A valine in a surface loop, two positions along from a proline, marked the binding site on the target, an NAD(P)-dependent oxidoreductase from Cryobacterium glaciale. The binder was a helical minibinder of 94 residues. Nothing was measured: all structures and binding effects were computational predictions.

Target sequence: MEMHVGVIGLGTMGKTLTESLIAEEHAVAVWDRHPEKVATTGMIGASPSVSARQVAEVSDIVFLALPNADAVREVVLDPEVGVLAGLRAGSILIDMSTASPDLAVELSDAVTARGEGRRYVDAPV

Starting binder: MEEKEKLIEEFEEEMEKAKTRKEKKRVAMGYSIVFAAKAKEHKGDEELARKYIKIMVKVLKKYIEVDVDYLEEFLREAGLDEEFVEVAREYLEQ

The binder's helix 2 lay across target P35, G45 and P48 to V50. Helix 4 met target V50 and S51, and helix 1 reached target M43. Each variant carried mutations in the binder and was compared with the reference, the best design up to that point.

## Variant 1: R26L

The predicted annotation for R26L was strongly affinity-reducing. In helix 2, R26 had hydrogen-bonded to the backbone of target G45 and rested against G45 and P48. Leucine has no side-chain donor, and the binder settled elsewhere, with L26 against target M3, V5, H26 and I61.

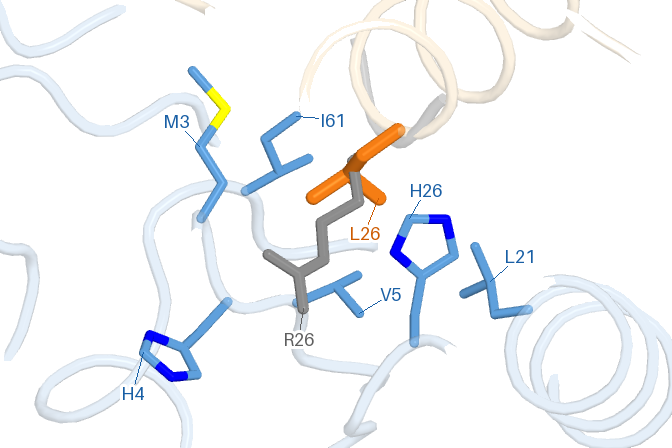
R26L near target M3, V5, H26 and I61, with the old binder laid onto the new pose, the old side chain gray, the new one orange and target residues blue. In every panel, a dashed line is a polar contact in that particular model; a bond that most other predictions lack is treated as absent in the text.

## Variant 2: F74Y

The computed binding verdict on F74Y was much worsened. Both rings packed from helix 4 against target V50, so the contacts offered no explanation. The added hydroxyl may have been costly in a nonpolar spot.

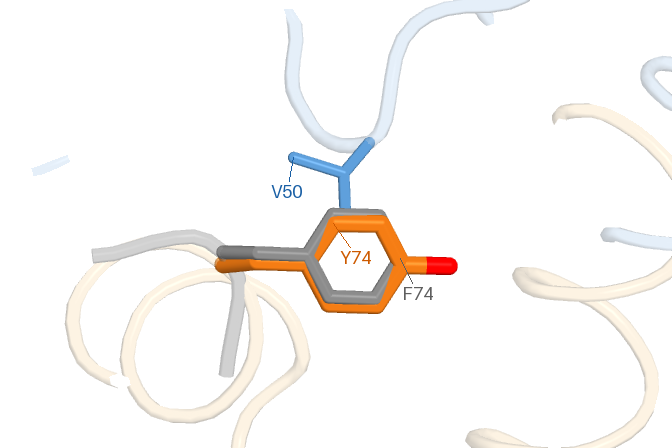
F74Y beside target V50.

## Variant 3: E77A

Judged against the reference, the E77A variant's modelled hold was far looser. E77, in helix 4, had touched target V50 and S51 and hydrogen-bonded to S51. Alanine kept only V50. Losing S51 apparently outweighed any relief from removing a negative charge near target E57.

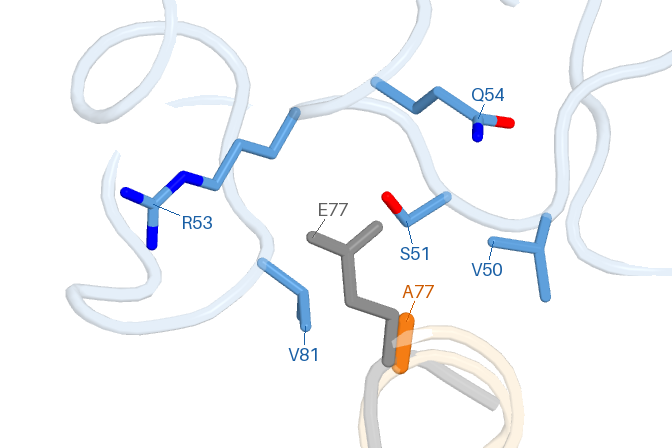
E77A with target V50, S51 and R53.

## Variant 4: E14N

Relative to the reference, E14N seemed to favor complex formation in the prediction. This helix 1 position lay against target M43 both before and after. The contacts left the gain unexplained, though a shorter, uncharged side chain may have sat more easily beside methionine. This variant became the reference.

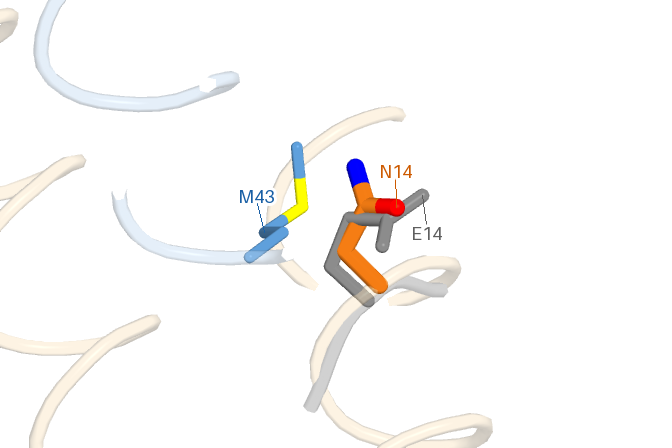
E14N beside target M43.

## Variant 5: R26D, I33M, V34P, A37G

Together, R26D, I33M, V34P and A37G were annotated as sharply reducing predicted affinity. No reliable placement emerged. In the reference, R26 met target G45 and P48, I33 covered target P48, S49 and V50, and V34 and A37 touched target P35. Proline and glycine may have weakened helix 2, but no single mutation could be blamed.

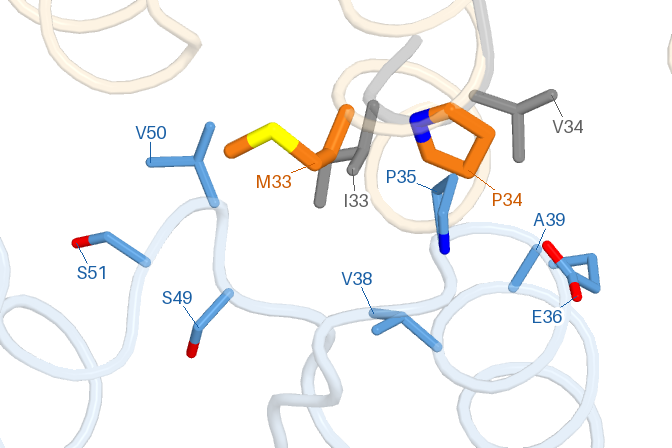
I33M and V34P near target P35, S49 and V50, with the variant laid onto the earlier pose.

## Variant 6: R26Q, Y31F, I33F, A78S

For R26Q, Y31F, I33F and A78S combined, predicted binding worsened greatly. The binder's position became uncertain. Y31 in helix 2 had only grazed target A39 and M43, as A78 in helix 4 had grazed target V50. The closer contacts of R26 and I33 made them plausible causes, though neither was isolated.

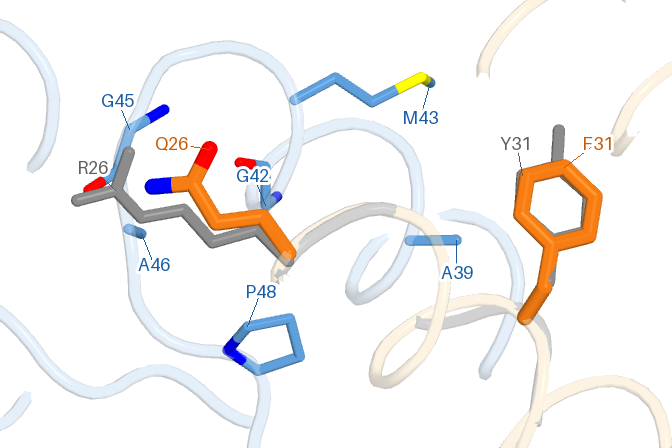
R26Q and Y31F near target A39, M43, G45 and P48, with the variant laid onto the earlier pose.

## Variant 7: N14V, R26M, M29Q, I33D

With N14V, R26M, M29Q and I33D, the computed hold was much looser than the reference's. No dependable complex was modelled. Besides changing the residue beside target M43, the set replaced R26, M29 and I33, which all touched target P48. Polar groups at 29 and 33 probably suited that nonpolar ring poorly.

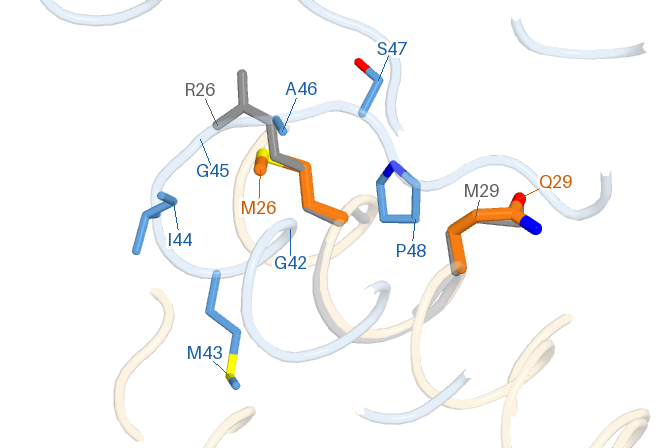
R26M and M29Q near target G45 and P48, with the variant laid onto the earlier pose.

## Variant 8: N14S, Y31R, I33M, E77Q

The combination of N14S, Y31R, I33M and E77Q appeared to strongly disfavor the predicted complex. Its pose was unresolved. The mutations altered the side chains facing target M43, the branched one on the target's P48 to V50 loop and the carboxylate bonded to target S51, so their effects were inseparable.

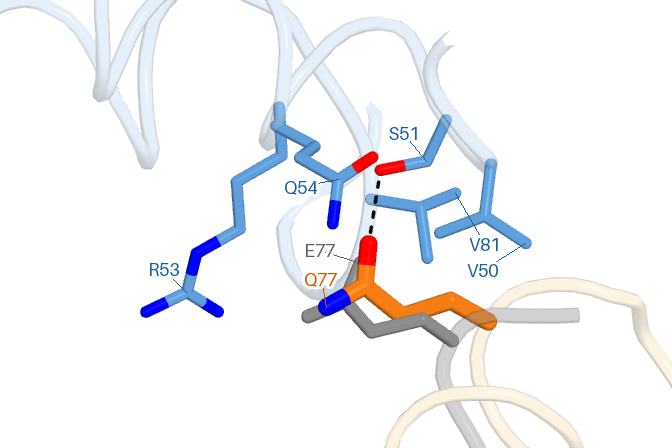
E77Q with target V50, S51 and R53.

## Variant 9: A78L

A78L was annotated as heavily affinity-reducing in the model. Leucine packed against target V50, which alanine had only brushed, but binder I33 lost its contact with target S49. The extra bulk may have nudged helix 2 out of place.

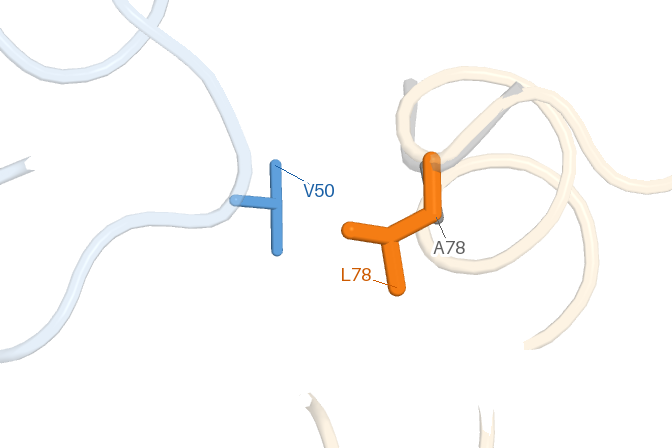
A78L beside target V50.

## Variant 10: A78S

The verdict on A78S alone was much poorer predicted binding. Serine skimmed target V50 just as alanine had, so contacts did not account for the drop. With leucine also disfavored, the position seemed to need a side chain both small and nonpolar.

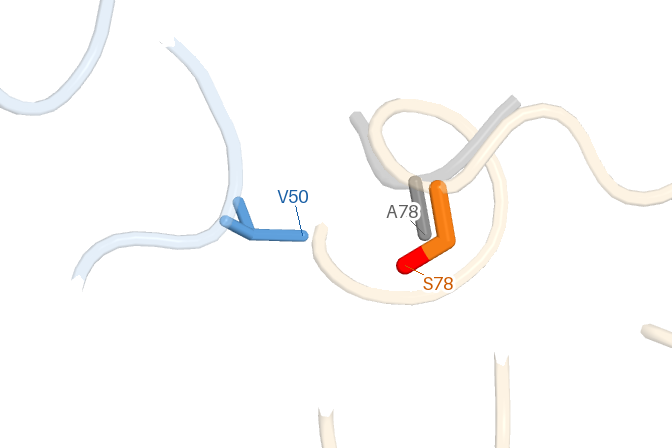
A78S beside target V50.

## Variant 11: R26E

Against the reference, the R26E variant's expected hold was far weaker. Glutamate still touched target P48 but lost both the packing and the hydrogen bond at target G45. Like leucine, it could not donate to a backbone carbonyl, which may explain both results.

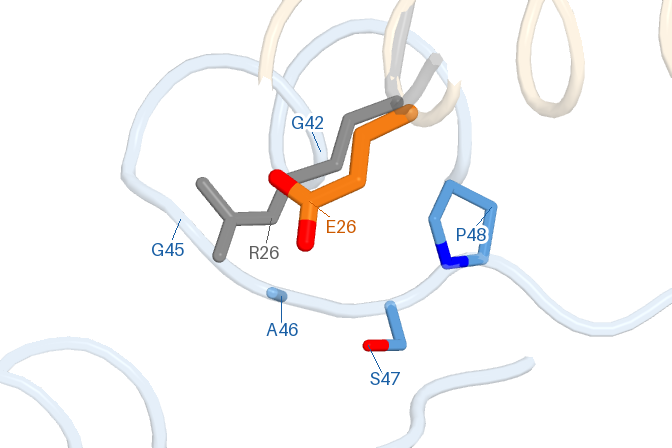
R26E with target G45, A46 and P48.

## Variant 12: E77K

E77K seemed to disfavor the modelled complex heavily. The binder could not be placed with confidence. Lysine replaced the carboxylate bonded to target S51 with a longer, positive side chain, which nearby target R53 may have repelled.

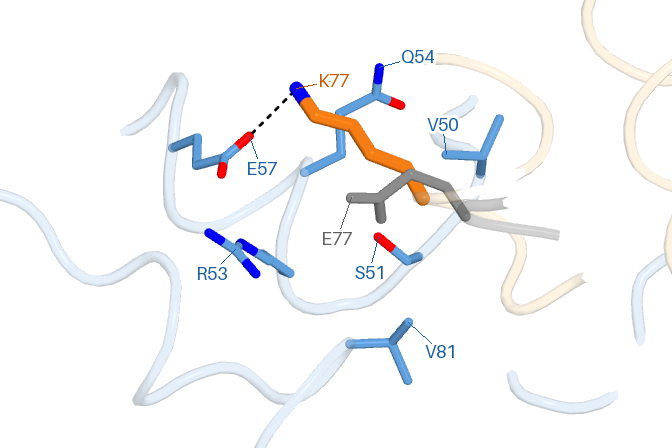
E77K with target S51, R53 and E57.

## Variant 13: I33L

The computed annotation for I33L was strongly affinity-reducing. Isoleucine had spanned target P48, S49 and V50, whereas the leucine variant had no trustworthy pose. The two residues are isomers of similar hydrophobicity, which suggested that shape mattered here.

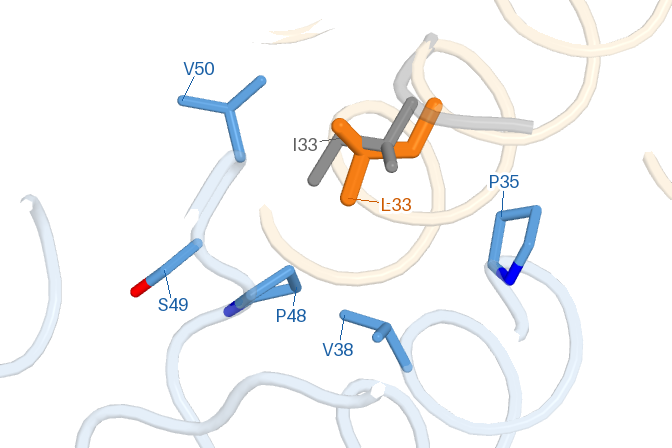
I33L with target P48, S49 and V50.

## Variant 14: N14L

Predicted binding worsened with N14L. Asparagine had packed on target M43, while leucine made only glancing contact with M43 and T40. Binder R26 gained a contact with target G42, evidently too little to compensate. A greasier side chain did not ensure closer packing against methionine.

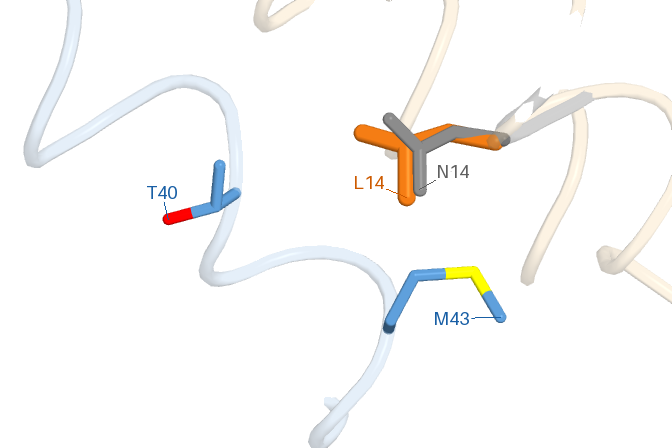
N14L beside target T40 and M43.

## Variant 15: N14S, R26K, V34P, E77H

Carrying N14S, R26K, V34P and E77H, the binder had a far looser predicted hold than the reference. No convincing pose was found. The mutations replaced the partners of target M43, G45, P35 and S51 at once, leaving open whether lysine alone could stand in for R26.

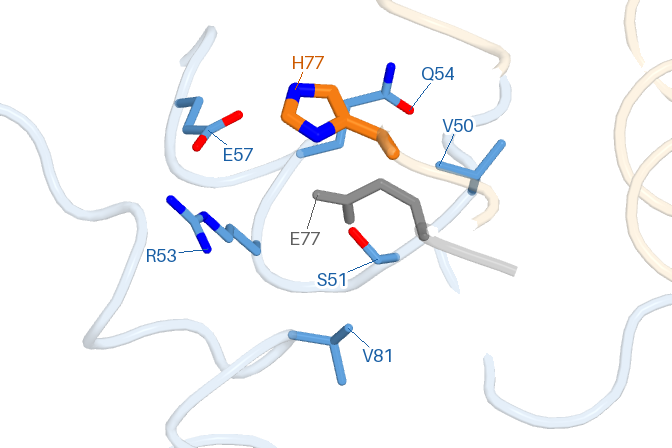
E77H with target V50, S51 and R53.

## Variant 16: I33M

On its own, I33M appeared to work strongly against the computed complex. The pose was again uncertain. Methionine is nonpolar but flexible and unbranched. Like leucine, it lacks the branch next to the backbone that probably fitted isoleucine to target P48, S49 and V50.

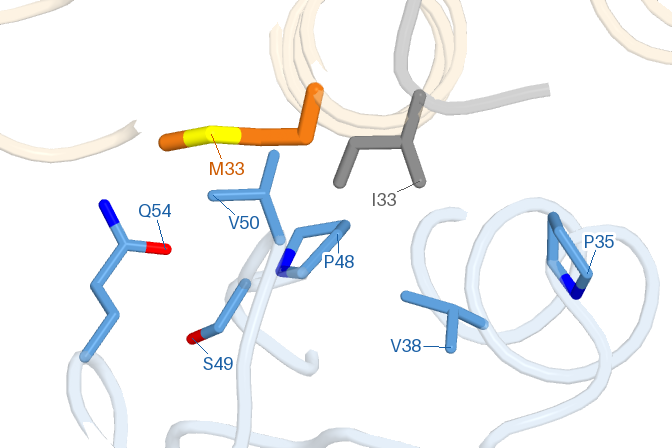
I33M with target P48, S49 and V50.

## Variant 17: E77D

The predicted annotation for E77D was affinity-enhancing. Aspartate kept the contact with target V50 and the hydrogen bond to S51, added packing on target S51 and V81, and formed a salt bridge with target R53. The shorter side chain seemed to position the carboxylate better, although binder E73 now lay near the like charge of target E57. This variant became the reference.

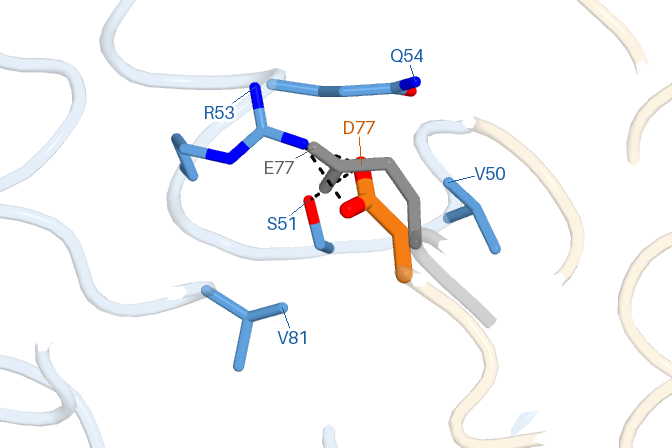
E77D with target V50, S51, R53 and V81.

## Variant 18: E2P, M15L, E73R, V87A

The computed binding verdict on E2P, M15L, E73R and V87A together was improved. Only position 73, in helix 4, had steady target contacts. Glutamate there had formed a salt bridge with target R53 while lying near target E57. Arginine reversed this, bridging to E57 while lying near R53.

With binder D77 already paired to R53, the swap gave each target charge its own partner. That was a plausible source of the gain, but the mutations in the opening loop, helix 1 and helix 5 could also have contributed. All four were kept.

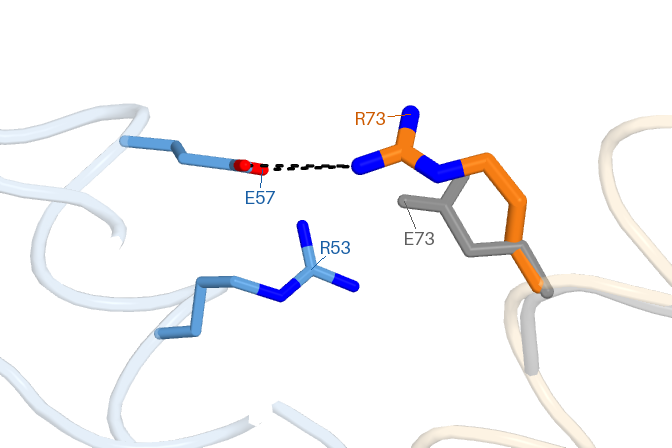
E73R with target R53 and E57.

## The final design

The last variant was the best overall, carrying E2P, E14N, M15L, E73R, E77D and V87A. Its predicted binding was far better than the starting binder's, and its interface was modelled with confidence.

Final binder: MPEKEKLIEEFEENLEKAKTRKEKKRVAMGYSIVFAAKAKEHKGDEELARKYIKIMVKVLKKYIEVDVDYLERFLRDAGLDEEFVEAAREYLEQ

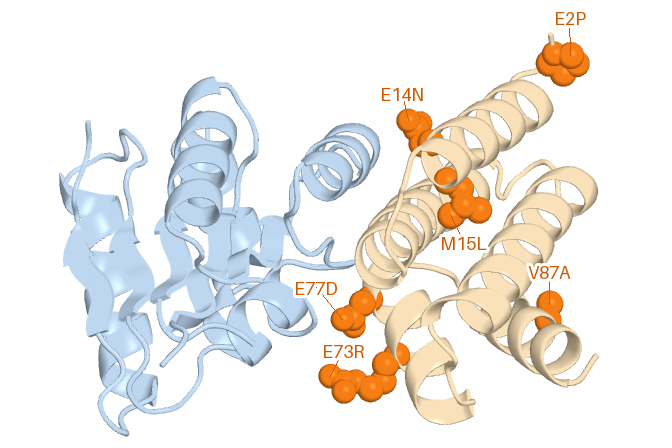
The whole final complex, with the target pale blue, the binder pale orange and side chains that differ from the start as orange spheres.

## What the target wanted

The predictions favored close nonpolar packing on the target's P48 to V50 loop, with isoleucine at binder position 33, phenylalanine at 74 and a small alanine at 78. Binder M29 on target P48, and V34 and A37 on target P35, completed that surface but were never changed alone.

At binder position 26, arginine was preferred against target G45 and P48, although its backbone hydrogen bond was absent from the final model. Asparagine at 14 suited target M43 better than glutamate or leucine. At the charged edge, the predictions favored aspartate at 77 for target S51 and R53 and, less certainly, arginine at 73 for target E57.

They disfavored reshaping position 33, adding a hydroxyl at 74 or 78, enlarging 78, placing leucine or glutamate at 26, and removing or reversing the charge at 77.